Our target is ThiS, a small sulfur-carrier protein of thiamine biosynthesis, here from Francisella.

Target sequence: MRILFNEKELSFDNSLTITDLLKSQNFEYPCFAVMLNNSFIAKRSYSEVFLKNNDVVVTVQPMQGG

The site spans strands, loops and a short helix. It includes the target's C31 to A33 and M35, a stretch from F40 to the positively charged K43 and R44, and the tail from V60 to Q64. Our binder is an antibody Fv, numbered sequentially along each chain.

Starting design: VH: EVQLVESGGGLVQPGGSLRLSCAASGFTLSNYAMDWVRQAPGKGLEWVADVMSFIDVDIYNQRFKGRFTLSVDRSKNTLYLQMNSLRAEDTAVYYCARKSEGSTASAYWGQGTLVTVSS VL: DIQMTQSPSSLSASVGDRVTITCKASQDVLDDLAWYQQKPGKAPKLLIYSASSLQTGVPSRFSGSGSGTDFTLTISSLQPEDFATYYCQQDDPVDPTFGQGTKVEIK

Folding the sequences together gives this model.
Amino acid sequence: MRILFNEKELSFDNSLTITDLLKSQNFEYPCFAVMLNNSFIAKRSYSEVFLKNNDVVVTVQPMQGG
Amino acid sequence: EVQLVESGGGLVQPGGSLRLSCAASGFTLSNYAMDWVRQAPGKGLEWVADVMSFIDVDIYNQRFKGRFTLSVDRSKNTLYLQMNSLRAEDTAVYYCARKSEGSTASAYWGQGTLVTVSS
Amino acid sequence: DIQMTQSPSSLSASVGDRVTITCKASQDVLDDLAWYQQKPGKAPKLLIYSASSLQTGVPSRFSGSGSGTDFTLTISSLQPEDFATYYCQQDDPVDPTFGQGTKVEIK
Repeated sequence: MRILFNEKELSFDNSLTITDLLKSQNFEYPCFAVMLNNSFIAKRSYSEVFLKNNDVVVTVQPMQGG
Repeated sequence: EVQLVESGGGLVQPGGSLRLSCAASGFTLSNYAMDWVRQAPGKGLEWVADVMSFIDVDIYNQRFKGRFTLSVDRSKNTLYLQMNSLRAEDTAVYYCARKSEGSTASAYWGQGTLVTVSS
Repeated sequence: DIQMTQSPSSLSASVGDRVTITCKASQDVLDDLAWYQQKPGKAPKLLIYSASSLQTGVPSRFSGSGSGTDFTLTISSLQPEDFATYYCQQDDPVDPTFGQGTKVEIK
């Protein structure tokens, strides 16, 4: 399975959730949102949403640069 | 000092349009997540929309079904809410808010602008 | 879709009283919960973020607790300036929703 995470291509042998992806990338959670294929996923859903081949995942913070 | 000043409210007939403004000072608006929140007279608070213009993302409360549109003028450091096809139930004070740097809570608020939709 | 239900809808209290307001979420909202104070004719003021963190400049008599679905705002010793309406909000940026409010009145 191949996905795009913050413009970086990642490959995985198994299906994984958004939670699993973020953990695999050592992503500590400041207050932010995740977009999956241009749709926002609420934080409470990260552990229940499974990624598919060619999914695009973007992490978002409530502010940038400051 | 962070300040938010809403304007553009007023009396409008049903089916009409208004554009609300939120002029920001003390920070660069496009670097922060911003909110619109409304409050009907004597009622509670209702979230309208979020904007994160630093990644070109807008999120809308689906109750408004595309009648409301966000935009940002970076040169004026101003957030806009375009409201179309207005209904009596859209009568409310509309607040602009900015989220805090370390959380998703809205730490800074304007004083609001009143929109009255009435024939 | 997340419904936030506050209890009570209103209360009467005296200066110096301990006041407790509850907020229940219809689904697990983790710790993404804020508390706001609003006085008539004024904008809301942030009191508590992330369920239990005190916003800068807010008096320490305000405290928040809870996680998941059950949250509490406590005012340990009510002051004259604390008579207001209080709102909880689950504040996930995707779908923020407010409680209906709790009005705290002088007895």

Every structure and binding outcome we discuss is computed, and none is measured.

## Light-chain D92P

We begin in CDR-L3, where D92 rests against the target's A42 and hydrogen-bonds to the K43 backbone. Predicted affinity following D92P turns out far lower. No reliable binding pose emerges. Proline cannot make that side-chain hydrogen bond, which may be an anchor.

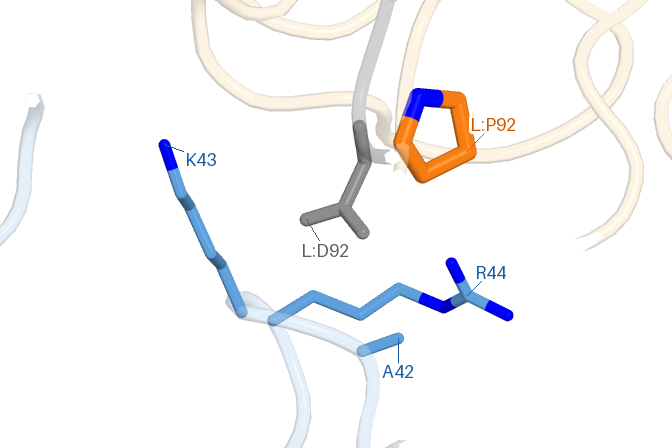
Light-chain D92P beside the target's A42, K43 and R44, with the old side chain gray, the new one orange and target residues blue. Dashes in these pictures mark polar contacts in a single prediction; some don't hold up in repeat predictions, and the text doesn't count them.

## Light-chain L30E

L30, in CDR-L1, lies against the target's K43. Introduced into this binder, L30E is a predicted setback. The complex cannot be placed with confidence. An acid near lysine sounds attractive, but leucine's contact with the lysine's hydrocarbon stem may matter more.

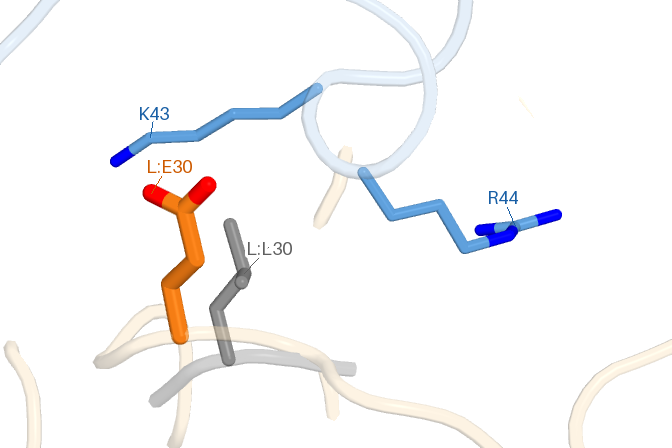
Light-chain L30E with the target's K43 and R44.

## Heavy-chain I55D/G102E, light-chain D32E

Heavy-chain I55, in CDR-H2, touches the target's V60, and G102, in CDR-H3, grazes C31. Light-chain D32, in CDR-L1, forms a salt bridge with K43. Under these three replacements, the interface is expected to weaken. The pose is uncertain. Putting charge against V60 could be costly, but we cannot separate the effects.

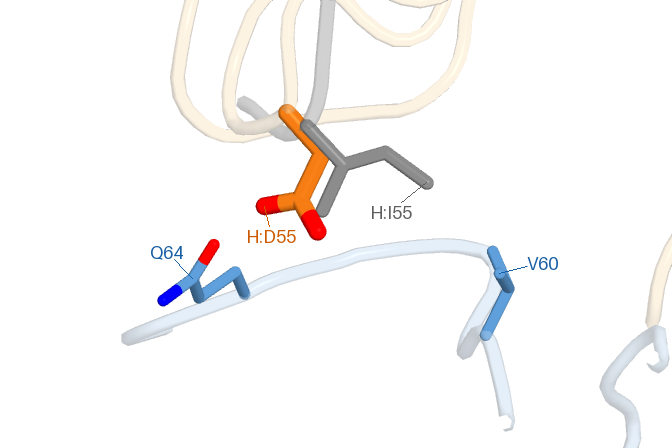
Heavy-chain I55D, laid onto the earlier design's pose, with the target's V60 and Q64.

## Light-chain L30S

We return to the leucine against the target's K43. Compared with the best design so far, L30S likely loses on binding. Again we get no dependable pose. Serine and glutamate both give up nonpolar surface, suggesting that this is what leucine supplies.

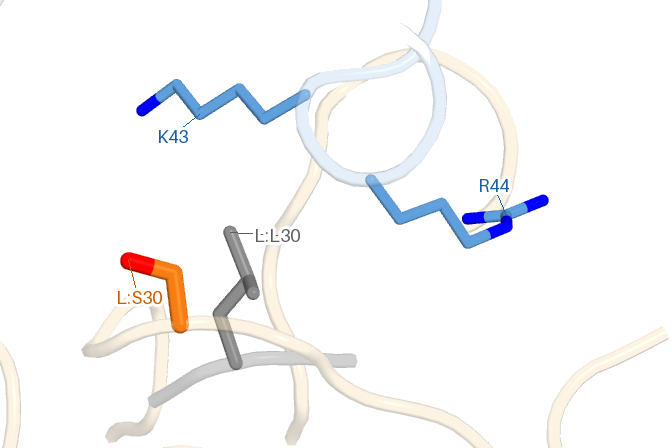
Light-chain L30S with the target's K43 and R44.

## Heavy-chain I59V

I59, in CDR-H2, leans on the target's F40. For I59V, the predicted change in binding is essentially none. Valine still reaches the ring, and light-chain L30 picks up R44. The extra carbon appears dispensable, and we keep the starting design.

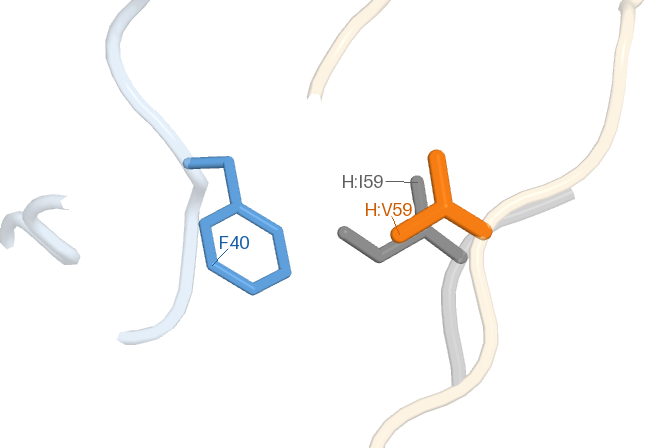
Heavy-chain I59V with the target's F40.

## Light-chain D32L

This mutant changes only the aspartate that pairs with the target's K43. Modelled affinity following D32L turns out higher. Leucine now lies against K43, and light-chain L30 also touches R44. An exposed salt bridge competes with water, so covering the lysine's stem may be worth more. We carry D32L forward in the best design so far.

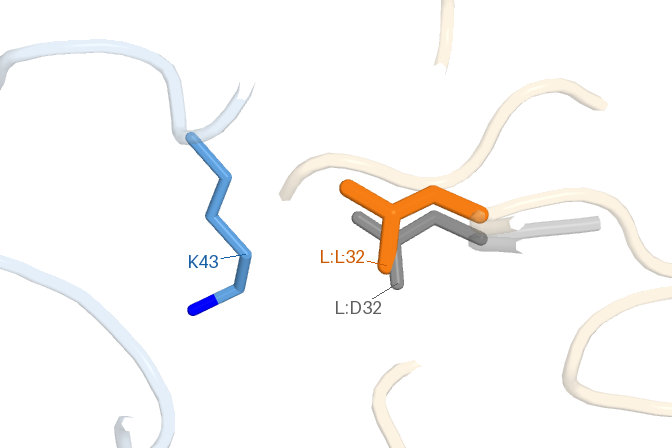
Light-chain D32L with the target's K43.

## Heavy-chain N31R, light-chain D92L/P93L

Heavy-chain N31, in CDR-H1, brushes the target's M63. Light-chain D92 contacts A42 and K43, with its hydrogen bond, while P93 meets F32. Together, these replacements are a large predicted setback. No convincing pose remains. Losing D92 could be enough, although the other two may contribute.

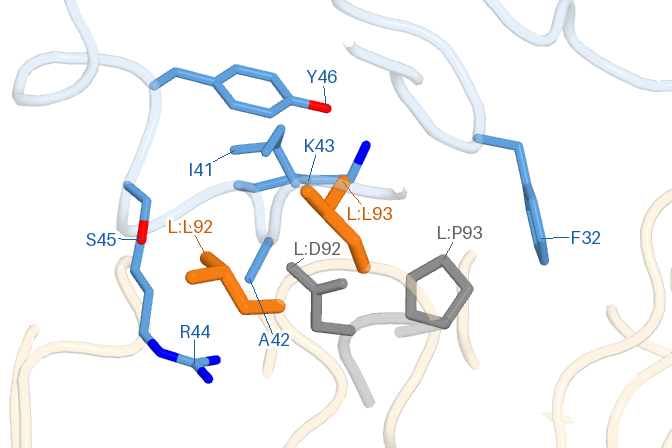
Light-chain D92L/P93L, laid onto the earlier design's pose, with the target's F32 and I41 through Y46.

## Heavy-chain F54Y

F54, in CDR-H2, currently sits against the target's V60. Under F54Y, the modelled interface becomes neither stronger nor weaker. Tyrosine hydrogen-bonds to the backbone of Q61 and P62 and touches Q61 and M63, while heavy-chain E101 gains contact with M63. The new bonds may only repay the cost of taking a hydroxyl out of water. We keep phenylalanine.

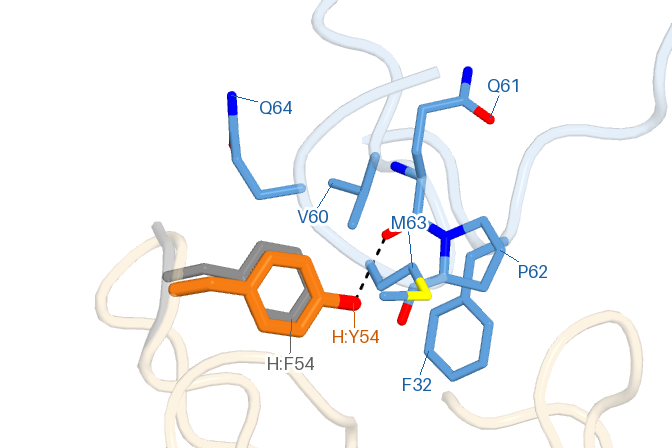
Heavy-chain F54Y with the target's F32 and V60 through Q64.

## Heavy-chain I55V

Next door, I55 also contacts the target's V60. Against the best design so far, I55V likely ties on binding. Valine preserves the contact, so either branched nonpolar side chain seems adequate. Isoleucine stays.

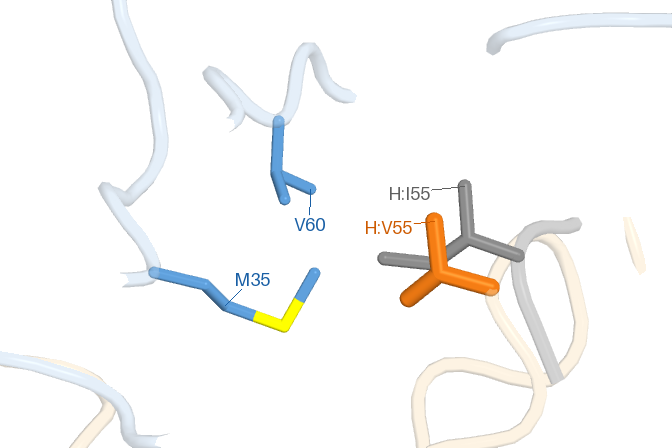
Heavy-chain I55V with the target's M35 and V60.

## Light-chain D92S

Here again is the aspartate that touches the target's A42 and K43 and bonds to the K43 backbone. For D92S, the computed change in binding is a large decrease. The pose is unresolved. Serine can hydrogen-bond, but it is shorter and uncharged, so aspartate's reach or charge probably matters.

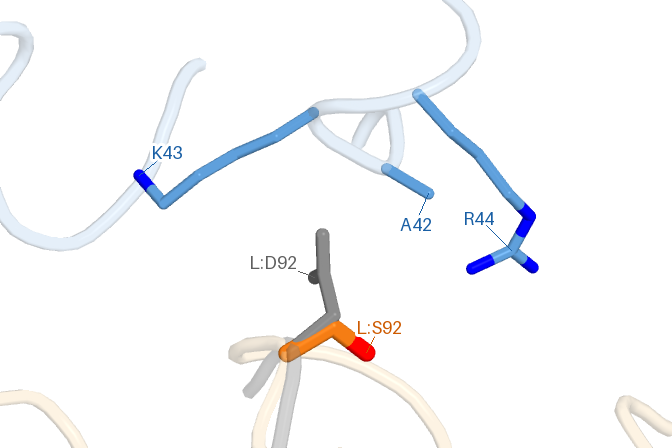
Light-chain D92S, laid onto the earlier design's pose, with the target's A42, K43 and R44.

## Heavy-chain T104F

T104, in CDR-H3, touches the target's F32. Predicted affinity following T104F turns out higher. The ring contacts the target's C31, F32, A33, Q61 and P62. Heavy-chain A33, M52 and K99 let go of F32, while heavy-chain N31 and A33 regain the starting design's backbone hydrogen bonds to Q64 and P62. The ring plausibly fills a hollow and steadies the target's tail. T104F joins the best design so far.

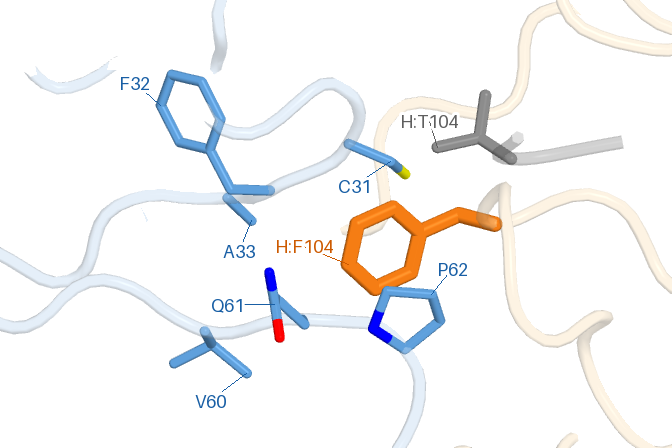
Heavy-chain T104F with the target's C31 to A33 and V60 to P62.

## Light-chain L32N/D92N/D95L

L32 lies against the target's K43, D92 touches A42 and bonds to the K43 backbone, and D95, in CDR-L3, forms a salt bridge with R44. Introduced together, L32N/D92N/D95L is a major setback for predicted binding. We obtain no trustworthy pose. A nonpolar contact and two negative charges disappear from around the basic helix, so no single replacement can take the blame.

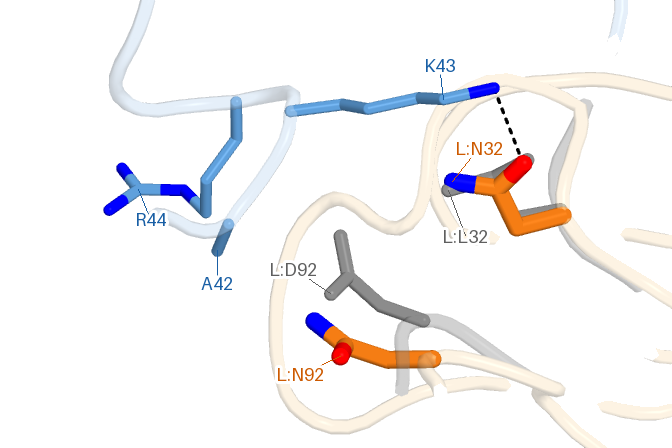
Light-chain L32N/D92N with the target's A42, K43 and R44.

## Heavy-chain E101L

E101, in CDR-H3, rests on the target's M63. Under E101L, the interface is expected to become much weaker. Leucine touches M63 and Q64, heavy-chain A33 and M52 return to F32, and F104 reaches K43. However, heavy-chain Y32 loses M63, and the backbone bonds to P62 and Q64 vanish. Leucine seems to shift the tail out of register, though the contacts do not show why.

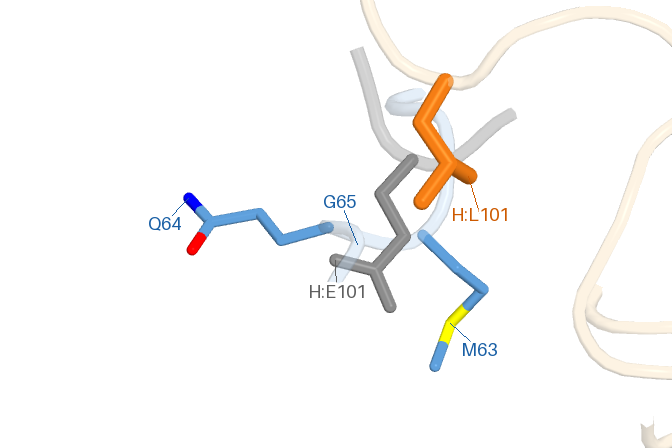
Heavy-chain E101L with the target's M63, Q64 and G65.

## Light-chain S53T

S53, in CDR-L2, has no lasting contact with the target. Against the best design so far, S53T likely ties on binding. Threonine makes no steady contact either, which probably explains the result. We keep serine.

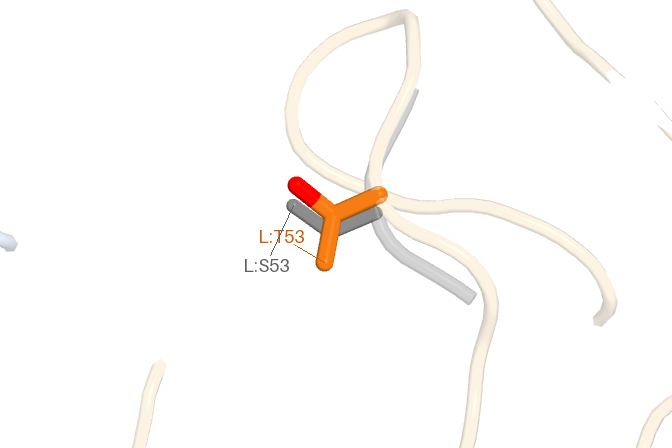
Light-chain S53T, with no target residue near enough to draw.

## Heavy-chain F104N

F104 spans the target's C31 to A33, Q61 and P62. For F104N, the predicted change in binding is a steep decrease. Asparagine only skims F32 and K43. Heavy-chain N31 gains M63 and light-chain D92 gains K43, but heavy-chain Y32 loses M63 and both backbone bonds to the tail break. As with threonine, a small polar side chain apparently leaves the hollow underfilled.

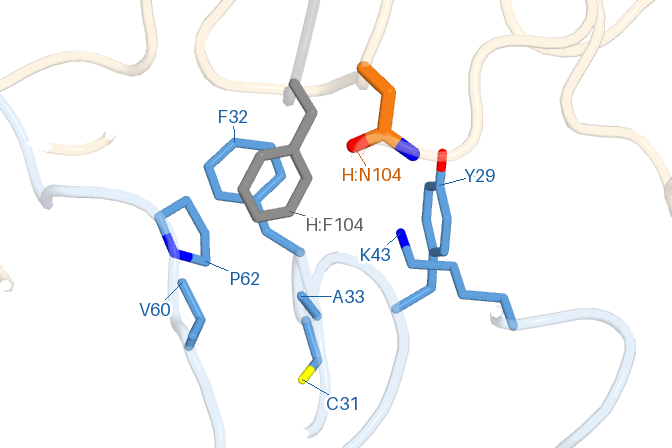
Heavy-chain F104N with target residues including C31 to A33, K43 and P62.

## Heavy-chain F54Y/E101D/G102R

F54 now contacts the target's V60, M63 and Q64, E101 touches M63, and G102 grazes C31 and P62. Computed affinity following F54Y/E101D/G102R turns out higher. Tyrosine bonds to the backbone of Q61 and P62 and lies against M63 and Q64. Aspartate retains M63, and arginine still only grazes C31 and P62. F54Y alone was neutral in an earlier design, so the contacts do not settle which replacement helps. We keep all three.

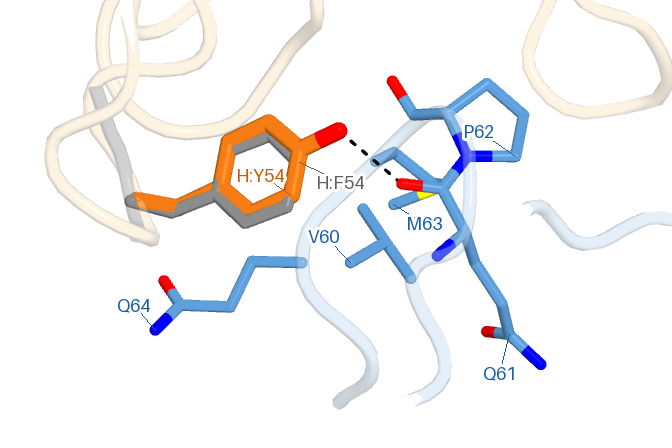
Heavy-chain F54Y with the target's V60 through Q64.

## What this target wants

That mutant is our overall best, combining light-chain D32L with heavy-chain F54Y/E101D/G102R/T104F. Its interface is confidently modelled, and it is predicted to bind far better than the starting design.

Final design: VH: EVQLVESGGGLVQPGGSLRLSCAASGFTLSNYAMDWVRQAPGKGLEWVADVMSYIDVDIYNQRFKGRFTLSVDRSKNTLYLQMNSLRAEDTAVYYCARKSDRSFASAYWGQGTLVTVSS VL: DIQMTQSPSSLSASVGDRVTITCKASQDVLDLLAWYQQKPGKAPKLLIYSASSLQTGVPSRFSGSGSGTDFTLTISSLQPEDFATYYCQQDDPVDPTFGQGTKVEIK

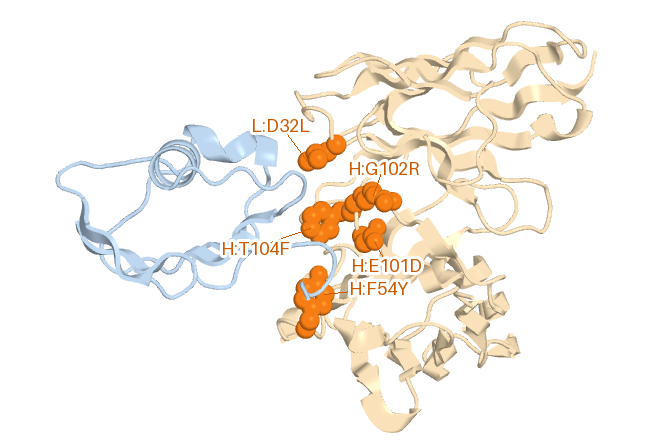
The whole final complex, with the target pale blue, the binder pale orange and side chains that differ from the start as orange spheres.

At the target's helix, the predictions favor leucines at light-chain 30 and 32 against K43, and aspartate at 92 for the K43 backbone. Light-chain D95 pairs with R44, though we never changed it alone.

Between the target's F32 and P62, they favor a large aromatic ring at heavy-chain 104. Along the tail, they favor preserving the backbone bonds from heavy-chain N31 and A33, with an acid at 101 and either phenylalanine or tyrosine at 54. Nonpolar heavy-chain residues 52, 55, 57 and 59 cover the target's M35, F40 and V60, and valine suffices at 55 or 59.

The predictions argue against replacing light-chain D92, putting polar side chains at light-chain 30 or small polar ones at heavy-chain 104, and using leucine at heavy-chain 101.